Designing a minibinder against an archaeal TIGR04076 family protein

Target sequence: MTKLKITVIKTFSPEDVFGHEMKYPNGKVVTQCDHSGLSEGTEWVVENLAKPENFCGWAWHDLYKDMCILSFGGDHFWSEPGVTYTACSDGMRPVSFKLERLKET

Starting binder: GTIIKKLKKLQQKLINFMEKIYNEAKKLGIEIPLAFEIDEDDSELEKEYYSIMKFLMSINMIIHSLIFFLEEFHPNL

The two are predicted to dock like this:
């Protein structure tokens, strides 16, 4: 299997998605995702499909199927070979990612 | 926990097996399709590789989802 690179492309606030602030049922304001390591431009090299320590577990779960496809030589029909674009499943403050298969050495 | 540890060990064995199959396919010169979709023009060997890997990836997704669920909601298992 091949190594991958994950790149955070963009983080979205509820203002970006809805055009207004959103609140949880307890009244707290929903902000942009602030999970460690998910700032725009952050990169990880993934080996052996192993989650980096500071990577959000929910986002990792959302990306896992695409990482499996790329790591074992599969491509996605909507992007160039060895690349896909996806996002975590948080519909209020999503994070978008680029996944790249790195060349084998 | 013990259950989570056992599932991670099982997943690693599955990943290792998938890697062996992937490396054998590379030695045989198999072209890997878009998202493991079979093309009618593919050789029988290529079609067999795609079918096996698609199945193993499905099993890996099930094991991964179990590990994810247990770590988030039942971390002491």

All structures and binding effects here are computed predictions, not measurements.

1. Does M18->G/Y49->Q/M61->L help or hurt predicted binding? It hurts. In the starting design, our first incumbent, M18 rests on target F72, and M61 on target Y64 and K65. The variant has no reliable pose, but glycine plausibly costs both packing and helix stability.

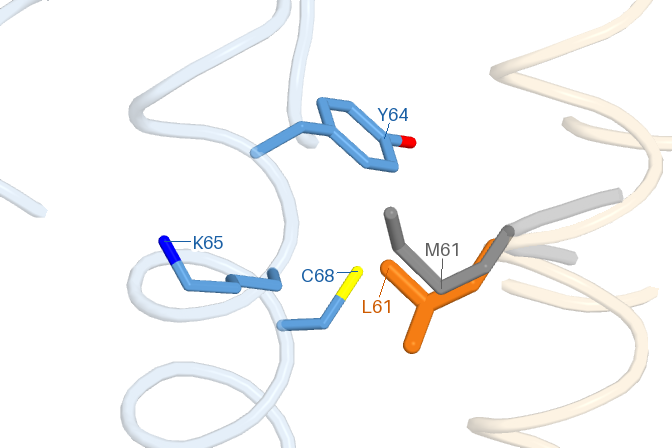
Binder M61->L beside target Y64, K65 and C68, with the old side chain gray, the new one orange and target residues blue. In every panel, a dashed line is a polar contact in that particular model; the text follows the consensus of the predictions, so the two can differ.

2. Can K26->A/F36->R/M61->S/F68->V out-bind the incumbent? No, it is predicted to fall short. Alanine cannot keep K26's salt bridge to target E104, and valine offers less surface than F68 spreads over target G57, W58 and H61. The placement is uncertain, so either explanation is an inference.

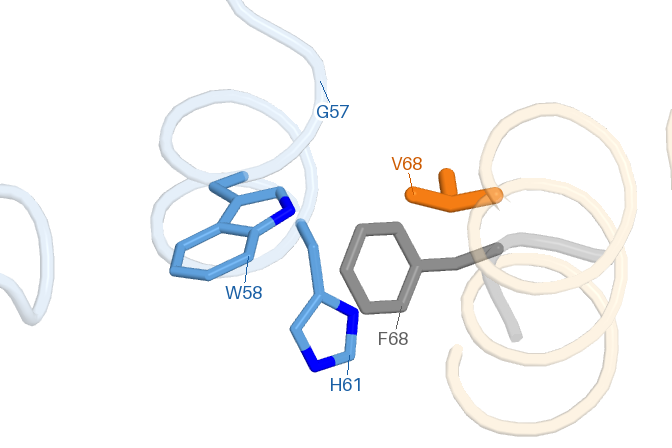
Binder F68->V near target G57, W58 and H61.

3. May I ask whether T2->K/L34->N/N60->L loosens the hold on the target? No, the modelled hold becomes firmer. Position 60 trades a hydrogen bond to target Y64 for packing against Y64 and C68, suggesting a site suited to nonpolar carbon. Position 2 makes no steady contact, while the loop loses L34's packing and A35's backbone hydrogen bond, both with target D75. All three substitutions carry forward.

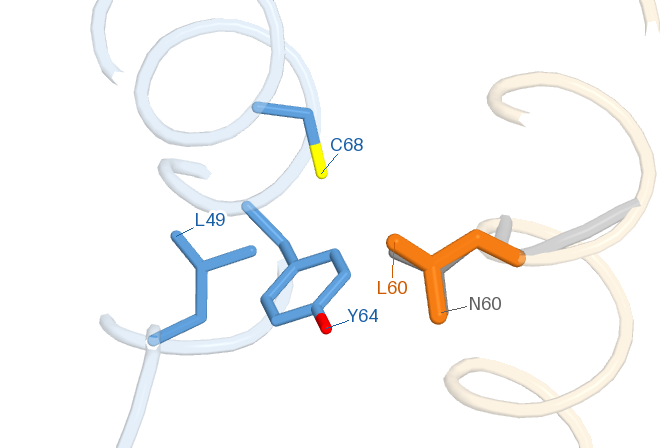
Binder N60->L beside target L49, Y64 and C68.

4. If we introduce I32->H/F36->M/H64->Y, should we expect improvement? No, expect a decline. Binder I32 lies against target G73, while binder H64 hydrogen-bonds to target H61 and packs against H61 and Y64. Tyrosine may be too bulky there, though no dependable pose emerges to show it.

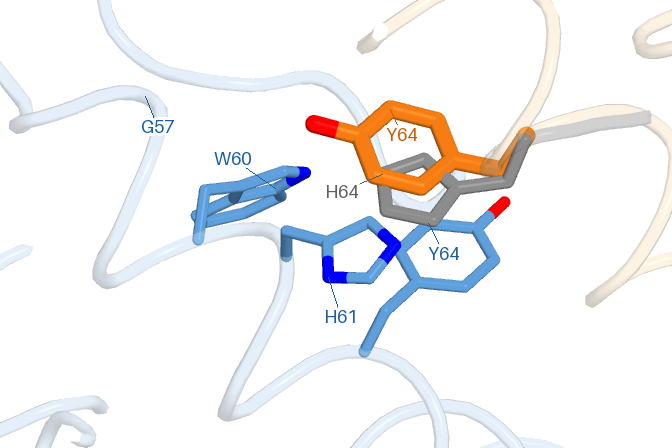
Binder H64->Y near target G57, W60, H61 and Y64.

5. Is predicted binding lower or higher after M18->V/Y22->G/M57->V? Far lower. All three original side chains meet target F72, and M57 also covers target C68 and I69. The model cannot place this variant with confidence, but shorter residues that favor helices less would be expected to leave this hydrophobic patch exposed.

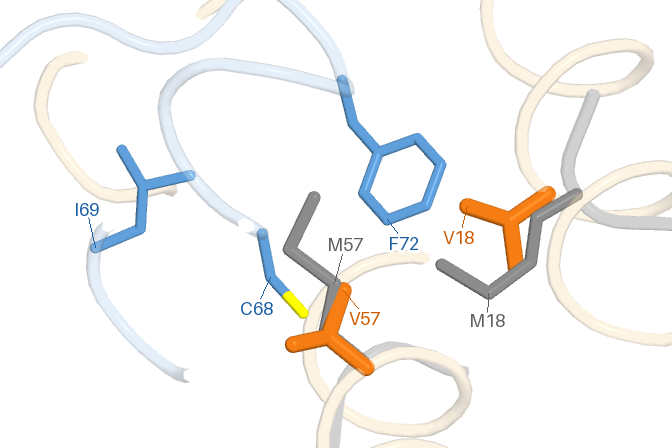
Binder M57->V and M18->V around target C68, I69 and F72.

6. Does E19->R/N34->K/A35->L/L60->A undermine what the incumbent does well? Yes, the prediction worsens. R19 hydrogen-bonds to target T2 instead of the M1 backbone, and binder I15 and Y22 lose their packing on target M1. A60 only grazes target Y64, where leucine covered Y64 and C68. New packing, including L35 on target F72, apparently cannot compensate.

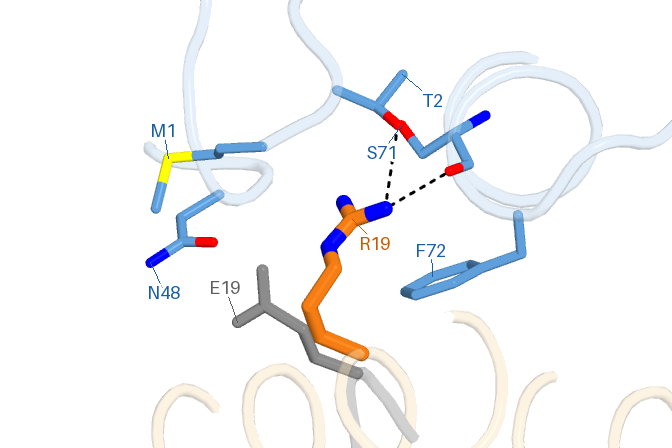
Binder E19->R near target M1, T2, N48 and F72.

7. Does N34->F/F68->V/E72->M help or hurt? It hurts predicted binding, leaving no trustworthy pose. N34 has little contact to lose, but binder F68 and E72 both lean on target W58. Valine removes the aromatic ring and methionine cannot replace glutamate's hydrogen bond, which may loosen this end of the second helix.

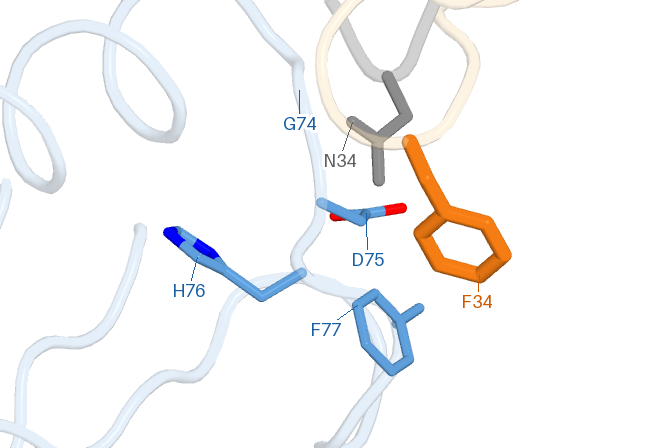
Binder N34->F near target G74, D75, H76 and F77.

8. Can N16->Q/K26->A/L60->I bind better than the incumbent? No, it is predicted to fall far short. Alanine again removes the charge that pairs with target E104. Isoleucine branches closer to the backbone than leucine and may fit target Y64 and C68 poorly, though without a settled pose the cause stays open.

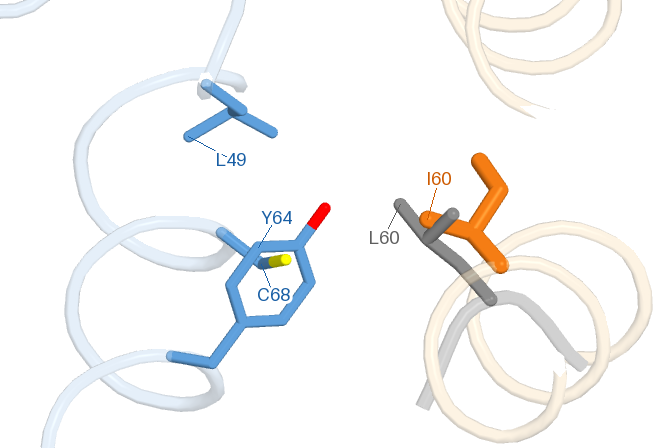
Binder L60->I near target L49, Y64 and C68.

9. If you don't mind my asking, does I32->P/P33->K/S43->T/M61->L weaken the hold? No, the predicted hold strengthens. L61 keeps methionine's contacts with target Y64 and K65 and reaches C68, while P32 stays against target G73. Binder E19 gains packing on target M1, and binder H64 loses its hydrogen bond to target H61. Leucine may fit more snugly, but it also appeared in the first variant and is never tested alone. This becomes the incumbent.

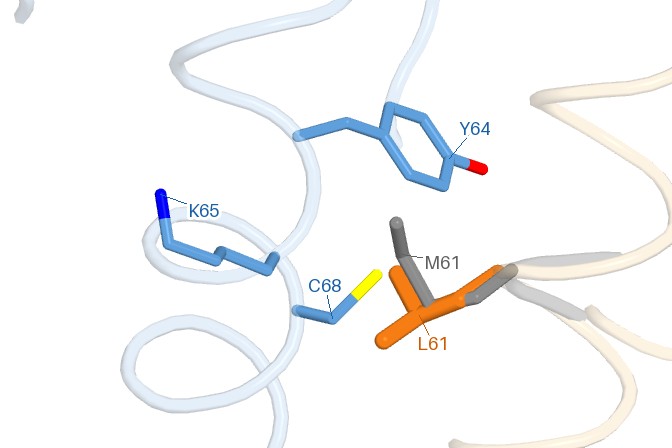
Binder M61->L beside target Y64, K65 and C68.

10. Should we expect a gain from K33->T/L60->K/S65->D/E72->D? No, expect a steep decline. Lysine brings a charge to the nonpolar contact with target Y64 and C68, and aspartate may be too short for E72's hydrogen bond to target W58. Both are inferences, since the docking is unresolved.

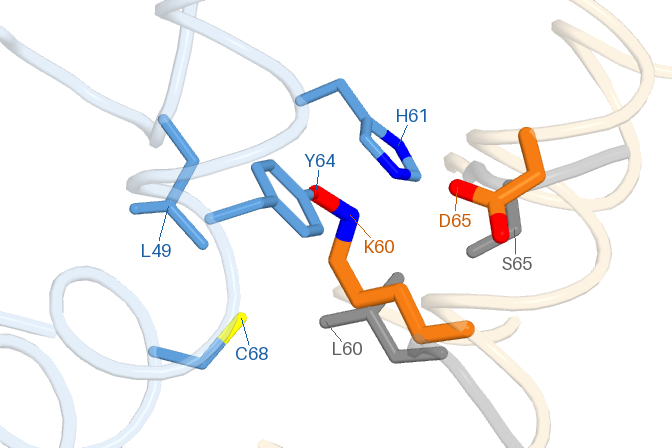
Binder L60->K and S65->D near target L49, H61, Y64 and C68.

11. Is binding lower or higher after E19->D/H64->N? It is predicted to be far higher. D19 keeps the packing on target M1 and adds a hydrogen bond to its backbone. N64 packs against target Y64 as histidine did. Binder N34 now meets target I69, while Q12 loses its hydrogen bond to target N48. Shorter side chains may let the surfaces settle together, although these contacts hardly explain so large a gain. Both substitutions are kept.

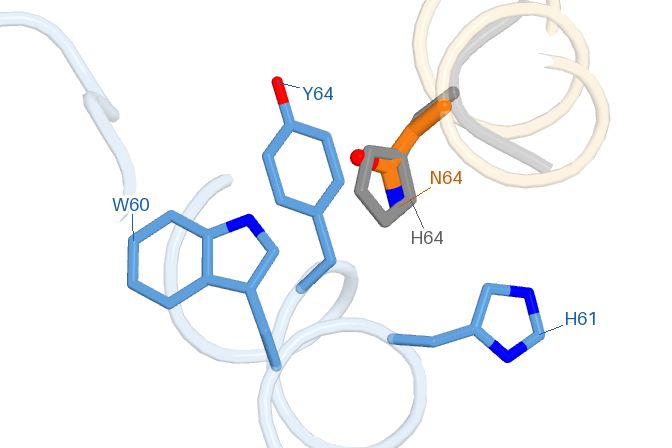
Binder H64->N beside target W60, H61 and Y64.

12. Does N34->E/E72->Q undermine the incumbent? Yes, modelled binding declines. E34 leaves target I69 to pack on target F77 and hydrogen-bond to its backbone. Q72 still touches target W58 but loses the hydrogen bond. Binder Y22, A35 and F36 all gain contacts, so a busier interface need not be a better one.

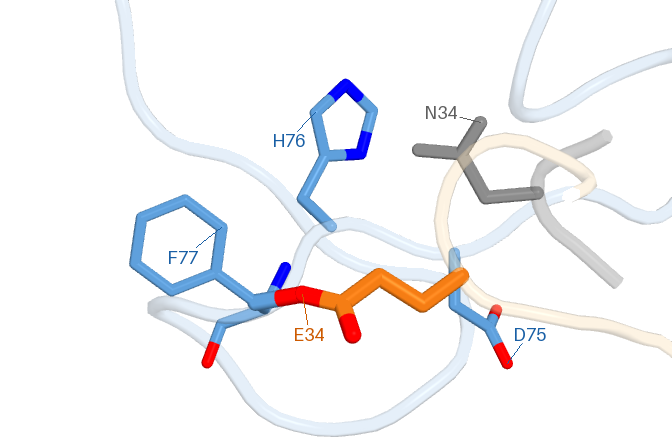
Binder N34->E near target D75, H76 and F77, with the old binder laid onto the new pose.

13. Does K26->R/N34->M/M57->L/L61->Q help or hurt? It hurts badly in the model. Despite keeping the charge, R26 loses the salt bridge to target E104. L57 no longer reaches target F72, and M34 moves from target I69 to H76 and F77. Q61 exchanges packing for a hydrogen bond to the target K65 backbone, probably a poor trade on this largely nonpolar surface.

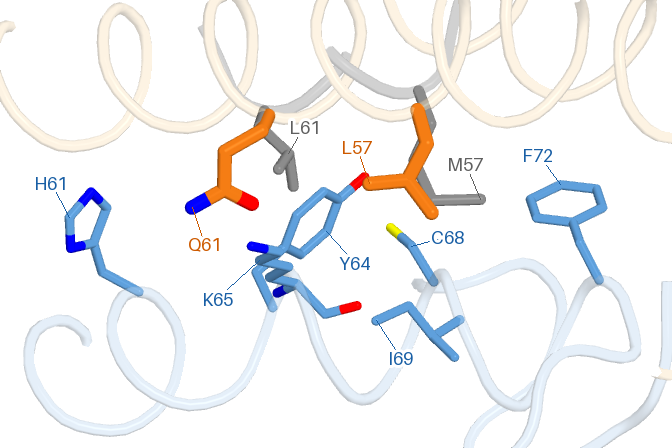
Binder M57->L and L61->Q near target Y64, K65, C68, I69 and F72.

14. Can Q12->T/N34->R/F68->S/E72->K out-bind the incumbent? No, it is expected to trail far behind. S68 retains target H61 but gives up G57 and W58, and K72 touches target W58 without hydrogen-bonding. R34 leaves target I69 for D75 and F77. The weakened grip around the tryptophan is a likely contributor.

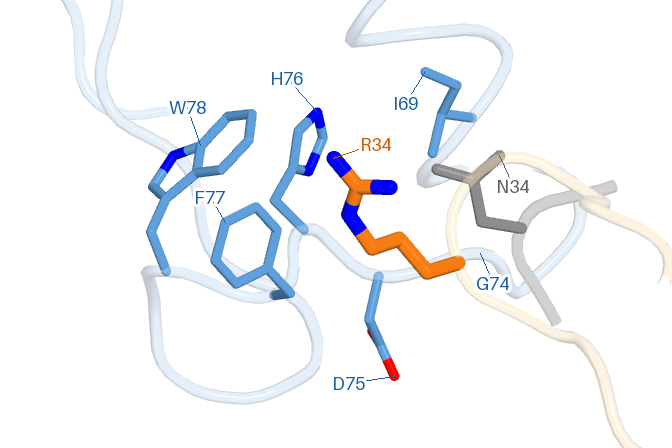
Binder N34->R near target I69, D75 and F77.

15. Might I ask whether P32->V/M53->L/F68->I/F73->H reduces the hold? Yes, the predicted hold drops sharply. I68 packs on target G57, W60 and H61 but misses W58. L53 and M57 lose target F72, and L60 loses target C68. The replacements at 53 and 68 are still hydrophobic, which suggests that reach and shape matter too.

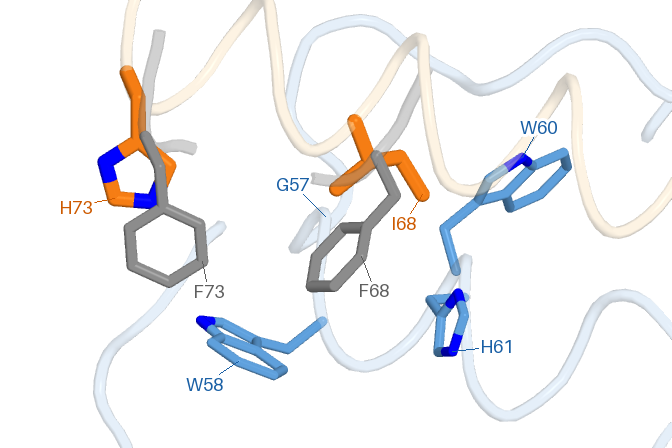
Binder F68->I and F73->H near target G57, W58, W60 and H61.

16. If we introduce D19->E/L61->M/N64->H, should the binder improve? No, expect a large decline from restoring these starting residues. H64 hydrogen-bonds to target H61, while binder S65 loses its own bond to that residue. E19 keeps the backbone bond to target M1 but loses the packing, and N34 leaves target I69. M61 touches the same residues as leucine, so the larger histidine may be what unsettles the fit.

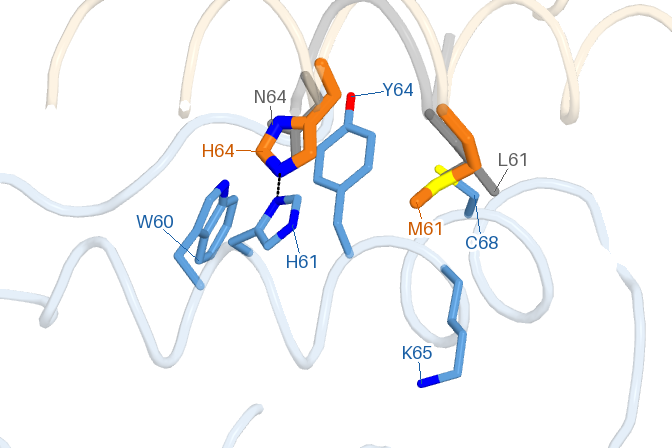
Binder N64->H and L61->M near target H61, Y64, K65 and C68.

17. Is predicted binding lower or higher after Q12->E/D19->A/E37->Q? Neither; it is essentially the same, and the incumbent stays. A19 packs on target M1 without a hydrogen bond, while positions 12 and 37 touch the target lightly at most. That bond therefore seems dispensable, hinting that N64 matters more than D19 in variant 11.

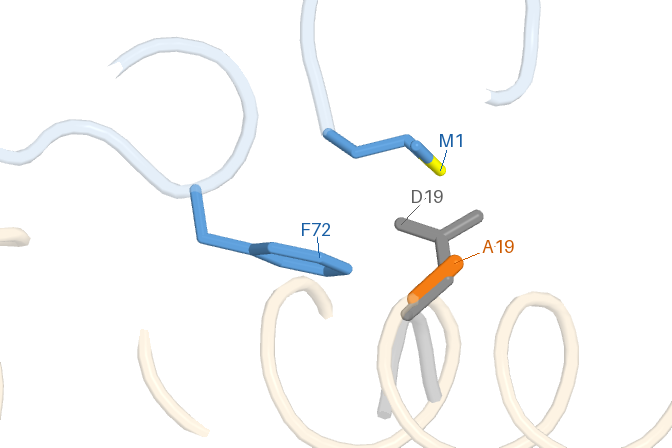
Binder D19->A beside target M1 and F72.

The best design is variant 11, which carries the substitutions of variants 3, 9 and 11. It has a confidently modelled interface and is predicted to bind far better than the start.

Final binder: GKIIKKLKKLQQKLINFMDKIYNEAKKLGIEPKNAFEIDEDDTELEKEYYSIMKFLMSILLIINSLIFFLEEFHPNL

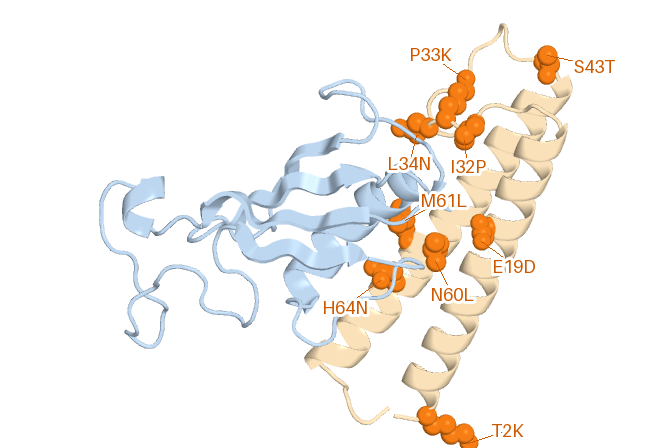
The final complex, with the target pale blue, the binder pale orange and side chains that differ from the start as orange spheres.

What does this target want? Because substitutions come in groups, the position-by-position lessons are inferences. The predictions favor a hydrophobic core: binder M18, Y22, M53 and M57 around target F72, with leucines at 60 and 61 against target Y64. Beside it they favor a compact asparagine at 64, which leaves binder S65 hydrogen-bonded to target H61, and another at 34, against target I69.

At one end, they favor an aromatic ring at binder 68 and a hydrogen-bonding glutamate at 72, both on target W58. At the other, they favor lysine at 26, paired with target E104, and a short side chain at 19 that packs on target M1. They argue against shrinking the core side chains or making them polar, placing a ring at 64, and giving up the core or W58 contacts for new ones along the target's D75 to F77 loop.